The target was a bacterial polymer-forming cytoskeletal protein, possibly a single domain of it.

Target sequence: MRTGFSGSEETLLGRGAEFNGTLTFKDSVRIEGKLTGEISSDGTLIIGEGGEVQAEIKVDTVIIQGRLVGNVQAKSAVELHATGFLKGNVTTVSLNIHKGAIFNGTSSMPEGPITAQPPVQTSTLPDL

Starting binder sequence: SPPLPKIRMKKSPGKEPGDIEISVIVERPTDEDINRVFKIALGADILNLLIHAEGSETVHIITVEEEDADEVFEYVKRELEKLGYKVEEIQ

Computed backbone of the complex, before any changes:
């Protein structure tokens, strides 16, 4: 079992801050202010309840508790929490939408529709 | 247009007591198939929707309260059948 530590290693764009441009980071960023532009990372983006983001997003994981307008490419996961608003298209291998969330857009897998190939027996696959 | 993929559906216990997971399994879905199941699921009274890729399949896991499970299961199945999908119930 692992304990979380995102709060202690998390970079914060706080309430009242406004940023326009390209944000890159390596570990974790939490946004509670306004951001417009682009976000790119191999890490985790958290849009807090106070966050208002209008951006094209390319990250490993994004957690949405606030407002996001834009397209999301997340290698591992997108989590849209009950307080979250997402308008745009999502490409990810795992999309989790909680009751109360608002999602206006589409979802697709990173590789899209694949060419026909024999089914893989699910009993040999790792856990989800 | 290519034929629609076969859809398999099942119910299983959820992670919390009193919850049921409805799995909607689509083999080799197009983006359109993924979004159709997605929109139908969000149209029901659900607790959570998880969409996960598993090999060549996409699994939409719909978490509902146990009391709603039969109604939501039949609603999702019926809406998919209206779109032309063949839906098989599995264990």
């Amino acid at each position: 079992m692992r304990t979380g530590f995102s709060g202690s290693e998390e970079t914060l764009l706080g309430r009242g801050a406004e940023f326009n441009g390209t944000l890159t980071f390596k570990d974790s960023v939490r946004i509670e202010g306004k951001l417009t532009g682009e976000i790119s990372s191999d890490g985790t983006l958290i849009i807090g309840e106070g966050g208002e983001v209008q951006a094209e997003i390319k990250v490993d994981t994004v957690i949405i508790q606030g407002r996001l307008v834009g397209n999301v490419q997340a290698k591992s996961a997108v989590e849209l929490h009950a307080t979250g608003f997402l308008k745009g298209n999502v490409t990810t291998v795992s999309l989790n939408i909680h009751k109360g969330a608002i999602f206006n857009g589409t979802s697709s897998m990173p590789e899209g529709p694949i060419t026909a190939q024999p089914p893989v027996q699910t009993s040999t696959l790792p856990d989800l | 247009s290519p034929p629609l993929p076969k859809i398999r559906m099942k119910k299983s216990p959820g992670k919390e007591p009193g919850d049921i997971e409805i799995s909607v399994i689509v083999e080799r879905p197009t983006d359109e198939d993924i979004n159709r199941v997605f929109k139908i699921a969000l149209g029901a009274d659900i607790l959570n929707l998880l969409i996960h890729a598993e090999g060549s399949e996409t699994v939409h896991i719909i978490t509902v309260e146990e009391e709603d499970a039969d109604e939501v299961f039949e609603y999702v199945k019926r809406e998919l059948e209206k779109l032309g999908y063949k839906v098989e119930e599995i264990q």

None of these binders was made or assayed, so every structure and binding outcome here is a computed prediction.

## Step 1: Leu50Phe

Leu50, in the binder's third strand, rested against target Asn96. With phenylalanine there, the design was a poorer predicted binder, and the starting sequence remained the working design. The variant could not be placed reliably on the target, so its contacts were unknown. The rigid ring may have fitted less well than leucine.

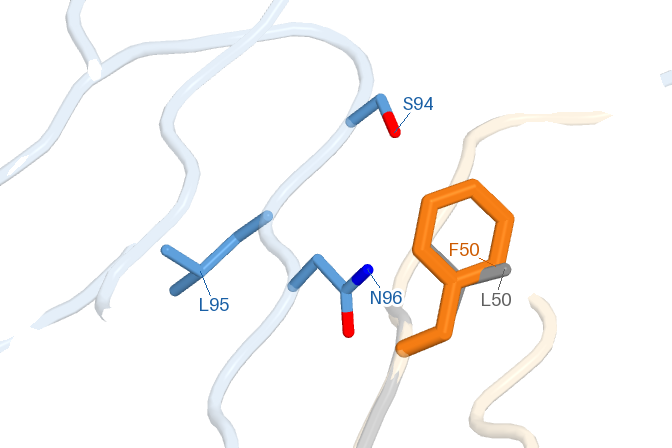
Leu50Phe laid onto the earlier pose near target Ser94, Leu95 and Asn96, with the old side chain gray, the new one orange and target residues blue. Only one of the repeated predictions is pictured each time, with dashes for its possible hydrogen bonds; the description keeps to bonds found in a majority of the models.

## Step 2: Ile34Met

Ile34, in the binder's first helix, only grazed target Ser107 and Met109. Methionine left predicted binding about the same and was not kept. It lay more closely against target Ser108 and Met109, but the cost of ordering a flexible side chain may have offset that contact.

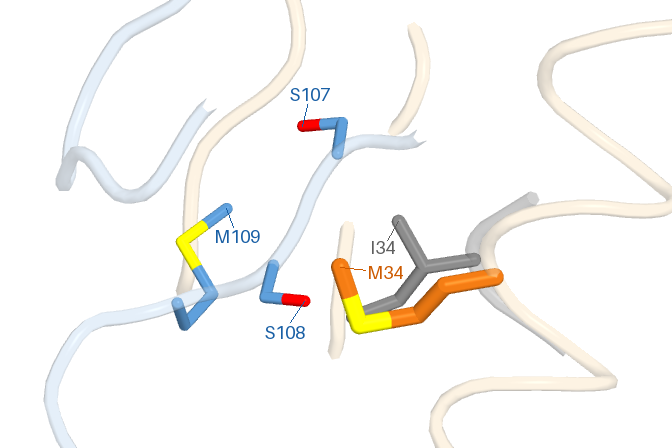
Ile34Met beside target Ser107, Ser108 and Met109.

## Step 3: Leu50Ala

This mutation cut binder Leu50, which contacted target Asn96, down to a methyl side chain. The variant underperformed in silico and was dropped. Again, no dependable binding arrangement emerged. Since both a larger and a smaller residue had fared worse, leucine's size and shape seemed to matter.

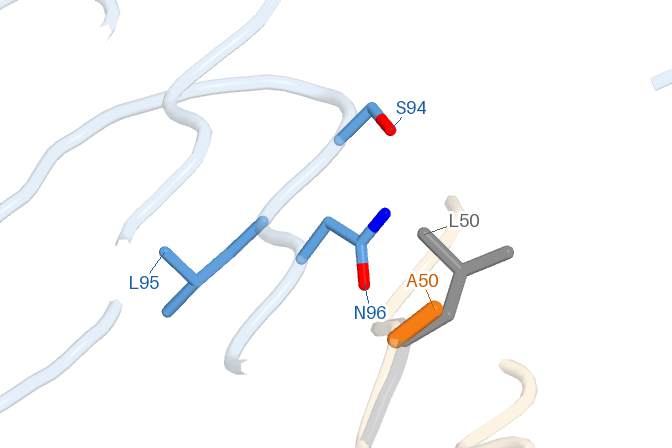
Leu50Ala laid onto the earlier pose near target Ser94, Leu95 and Asn96.

## Step 4: Leu42Phe

Leu42, in the binder's first helix, made a hydrophobic contact with target Ile97. Phenylalanine was predicted to be harmless but no improvement, so leucine stayed. The ring still met Ile97 while the binder shifted position, suggesting that either nonpolar side chain could cover this patch.

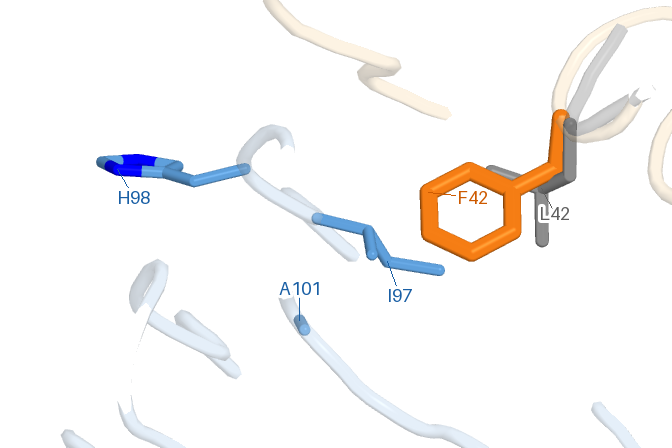
Leu42Phe near target Ile97, His98 and Ala101, with the old binder laid onto the new pose.

## Step 5: Ser56Lys

Ser56, in the loop after the binder's third strand, had no persistent contact with the target. The lysine variant was a far better predicted binder and became the working design.

Lys56 lay along target Glu111 and formed a salt bridge with it. The binder also shifted, and its Gly55 gained a backbone hydrogen bond to target Gly112. A long, positively charged side chain probably reached an acidic partner that serine could not, helping to secure the two loops together.

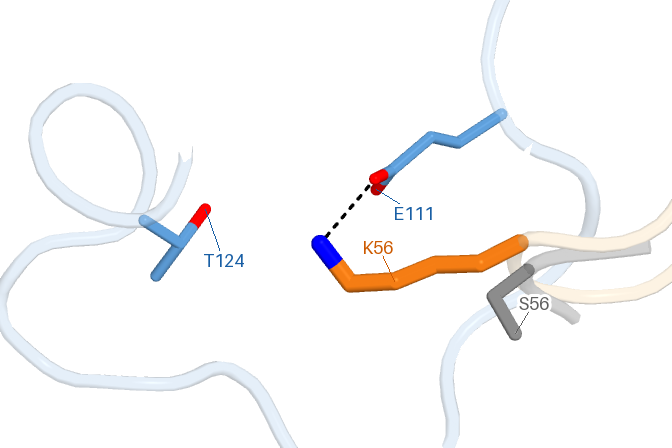
Ser56Lys with target Glu111 and Thr124, the old binder laid onto the new pose.

## Step 6: Leu50Gln

Binder Leu50, still against target Asn96, was exchanged for polar glutamine. The result was far inferior to the working design by the score and was discarded. Gln50 still touched Asn96, although the binder moved, so losing that contact was not the explanation. Taken with the phenylalanine and alanine variants, this suggested that leucine's branched, nonpolar shape helped seat the strand.

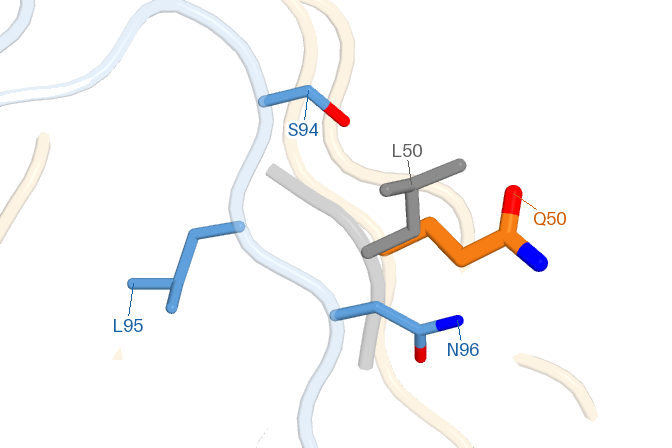
Leu50Gln near target Ser94, Leu95 and Asn96.

## Step 7: Phe38Met

Phe38, in the binder's first helix, sat against target Ile97 and Phe103. Its methionine replacement outperformed the working design by a wide margin in silico and was carried forward alongside Lys56.

Met38 retained the Phe103 contact but not the one with Ile97, and binder Asn35 gained contact with target Ser107. The slimmer, more flexible side chain may have let the helix settle better while keeping the site hydrophobic.

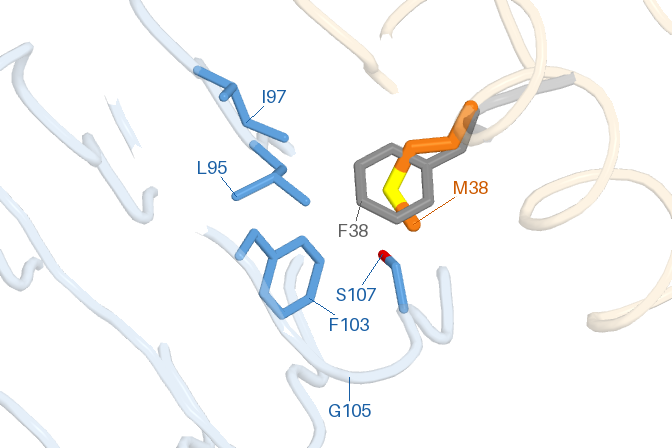
Phe38Met among target Leu95, Ile97, Phe103, Gly105 and Ser107.

## Step 8: Asn48Tyr

Asn48, in the binder's third strand, hydrogen-bonded to target Asn96. Tyrosine was predicted to be harmful and was not adopted. It leaned on target His98 instead of bonding to Asn96. Target Ile97 lost its side-chain contact with binder Leu49 and gained one with Met38. The new aromatic contact apparently did not compensate for the lost hydrogen bond and altered packing.

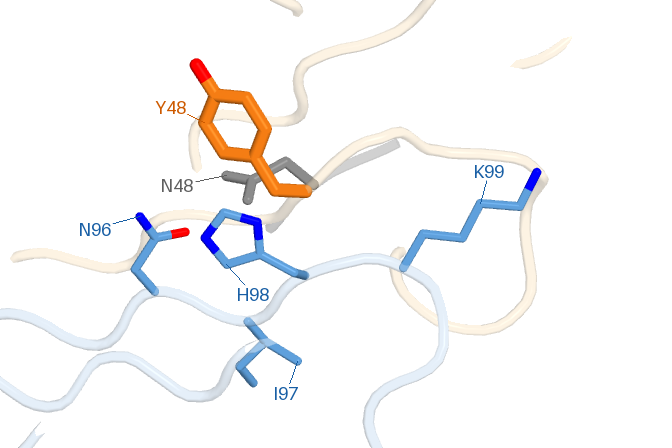
Asn48Tyr near target Asn96, Ile97, His98 and Lys99.

## Step 9: Gly55Thr

Binder Gly55, in the loop beside Lys56, formed backbone hydrogen bonds with target Gly112 and Pro113. Threonine made the design a poorer predicted binder, and glycine was retained.

Thr55 held no lasting contact with the target, although binder His52 gained a hydrogen bond to the target's Val93 backbone and binder Ala53 met target Met109. Glycine can adopt backbone angles that are unfavorable for β-branched threonine, and the loop pairing probably depended on that freedom.

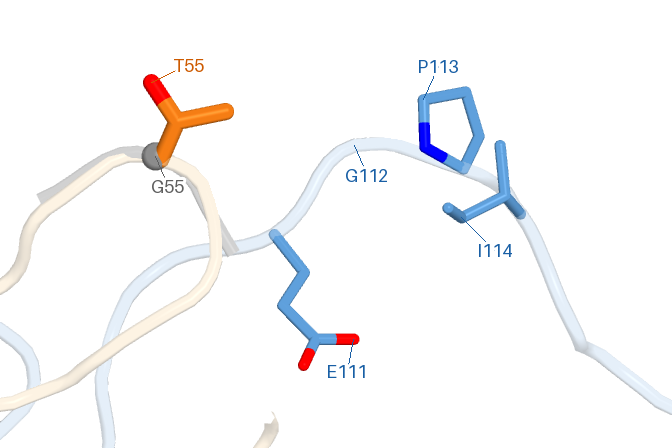
Gly55Thr beside target Glu111, Gly112, Pro113 and Ile114.

## Step 10: Asn35His

Asn35, in the binder's first helix, contacted target Thr106 and Ser107 and hydrogen-bonded to the Ser107 backbone. The histidine variant underperformed in silico and was set aside. His35 merely brushed target Gly105 and Thr106, the hydrogen bond disappeared, and binder Thr58, in the fourth strand, lost contact with target Met109. Although polar, the ring seemed unable to reproduce the amide's bonding geometry.

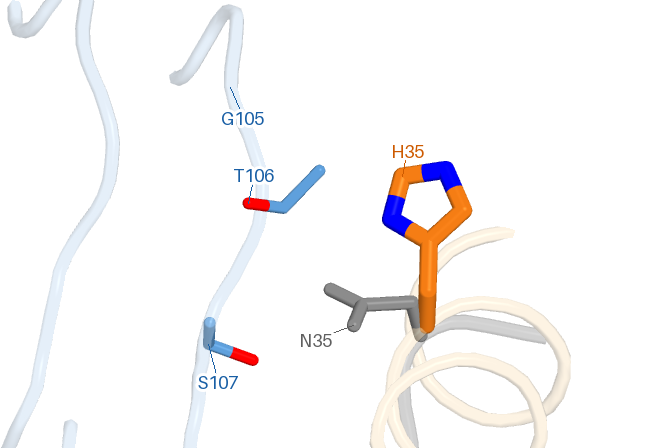
Asn35His near target Gly105, Thr106 and Ser107.

## Step 11: Glu54His

Glu54, at the end of the binder's third strand, made only marginal contact with target Gly112 and Pro113. With histidine, the design was about equal by the score, and the working design stood. His54 skimmed those residues as well as target Ile114 and Thr115. Neither side chain engaged firmly, which probably explained the tolerance.

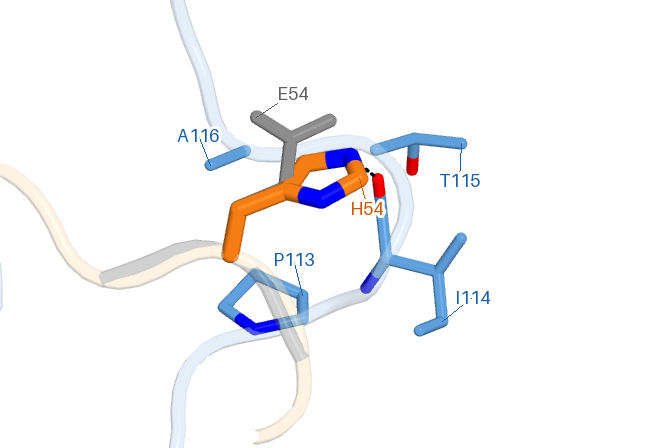
Glu54His near target Pro113, Ile114, Thr115 and Ala116, with the old binder laid onto the new pose.

## Step 12: Asn35Leu

Binder Asn35, which touched target Thr106 and bonded to the Ser107 backbone, was replaced by a nonpolar residue of similar size. Leucine proved inferior by the score and was not kept.

Like histidine, it only grazed target Gly105 and Thr106, and the contact between binder Thr58 and target Met109 was lost. Binder Met38 gained contact with target Ile97. Both substitutions at position 35 removed the bond to Ser107, pointing to asparagine's amide as a likely anchor for the helix.

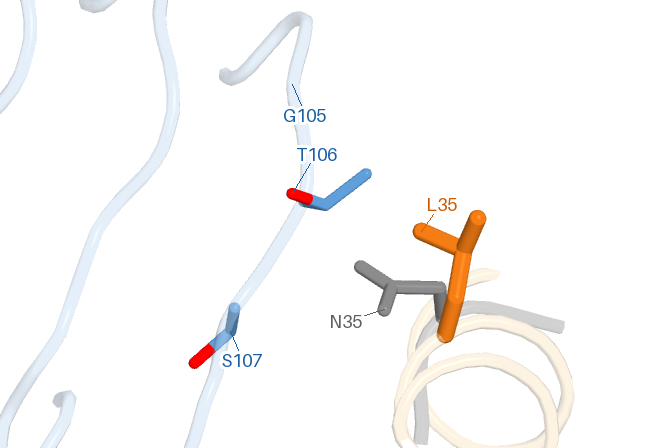
Asn35Leu near target Gly105, Thr106 and Ser107.

## Step 13: Ala53Ser

Ala53, in the binder's third strand, paired with target Val93 through a backbone hydrogen bond. Serine was predicted to be neutral, and alanine remained. Ser53 kept that bond, lay against Val93 and added a hydrogen bond to the backbone of target Pro110. The added bond may only have repaid the cost of taking a hydroxyl out of water.

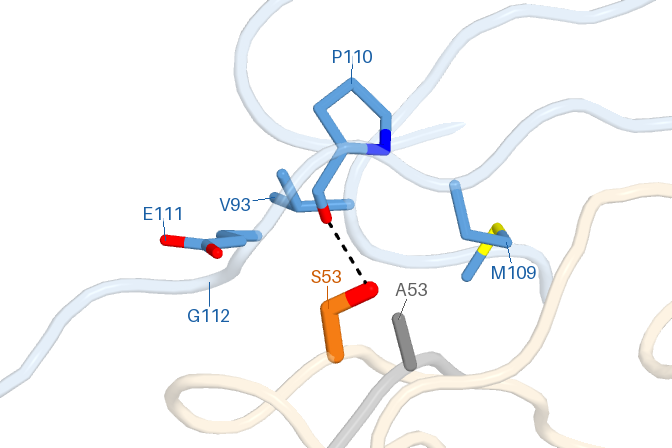
Ala53Ser among target Val93, Met109, Pro110, Glu111 and Gly112.

## Step 14: Lys56Arg

In the working design, binder Lys56 lay against target Glu111, though the salt bridge from step 5 was no longer evident. Arginine performed about as well in silico and was not carried forward. It touched Glu111 only lightly, while binder Ala53 gained contact with target Met109. A long, positive side chain near the glutamate may have mattered more than its exact fit.

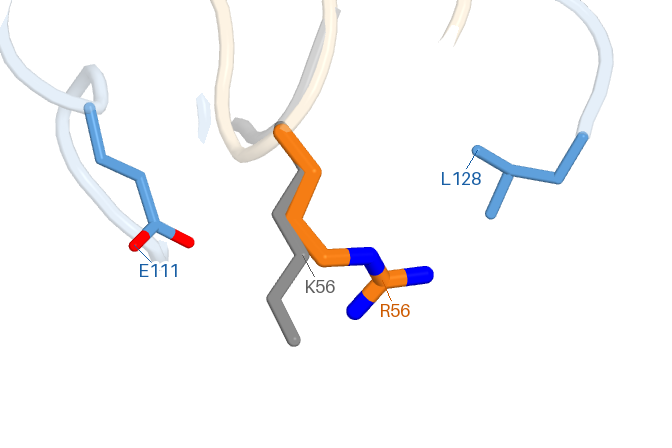
Lys56Arg with target Glu111 and Leu128, the old binder laid onto the new pose.

## Step 15: Asn48His

Binder Asn48, the hydrogen-bond partner of target Asn96, was changed to histidine. This gave a poorer predicted binder, so asparagine stayed. Like tyrosine, His48 rested on target His98 without bonding to Asn96. Binder Leu49 lost side-chain contact with target Ile97, as did binder Asn35 with target Ser107. The two ring substitutions suggested that a compact amide suited this site better.

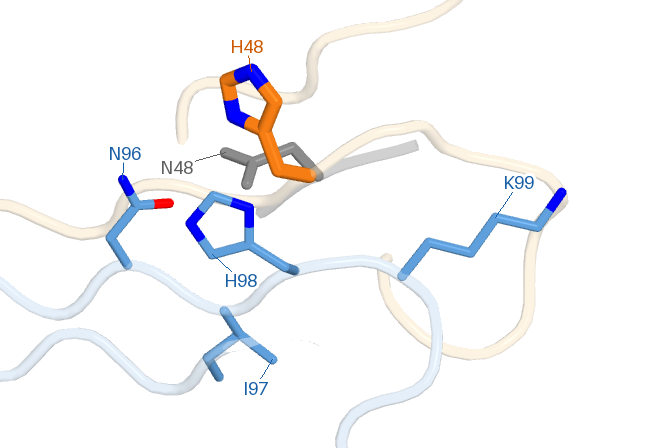
Asn48His near target Asn96, Ile97, His98 and Lys99.

## Step 16: Ile51Val

Ile51, in the binder's third strand, formed a backbone hydrogen bond with target Leu95 and nestled against Leu95 and Met109. Valine caused no clear change in predicted binding and was not adopted. It preserved the backbone bond and the Met109 contact, but side-chain contact with Leu95 was lost, as was that between binder Leu49 and target Ile97. Intact strand pairing probably made the smaller residue tolerable.

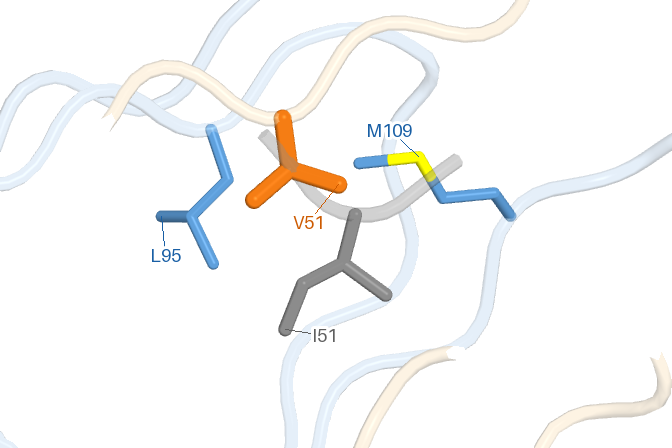
Ile51Val beside target Leu95 and Met109.

## The resulting design

The best design carried Phe38Met + Ser56Lys. It was a far better predicted binder than the starting sequence, and its interface was modelled with confidence.

Final binder sequence: SPPLPKIRMKKSPGKEPGDIEISVIVERPTDEDINRVMKIALGADILNLLIHAEGKETVHIITVEEEDADEVFEYVKRELEKLGYKVEEIQ

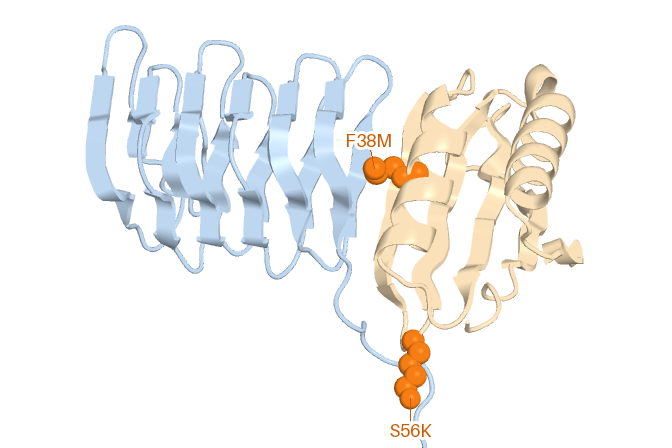
The final complex, with the target pale blue, the binder pale orange and the side chains that differ from the start as orange spheres.

## What the predictions favored

The modelled interface rested on strand pairing, with the backbones of binder Leu47, Leu49, Ile51 and Ala53 bonded to target Lys99, Ile97, Leu95 and Val93, respectively. Along this strand, the predictions favored asparagine at position 48 and leucine at 50, both contacting target Asn96. Position 51 accepted isoleucine or valine, and 53 accepted alanine or serine. Binder Asp45 added a salt bridge to target Lys99, though it was never varied.

On the binder's helix, the predictions favored flexible methionine over phenylalanine at 38, against target Phe103, and either leucine or phenylalanine at 42, against target Ile97. Asparagine was preferred at 35, where it could bond to the target's Ser107 backbone. In the loop, they favored glycine at 55 for pairing with target Gly112 and Pro113, and lysine or arginine at 56 near target Glu111.

The changes predicted to be harmful were rings at binder position 48, histidine or leucine at 35, threonine at 55, and phenylalanine, alanine or glutamine at 50. These are the ones to avoid, while extra contacts at 34, 53 and 54 offered no computed advantage.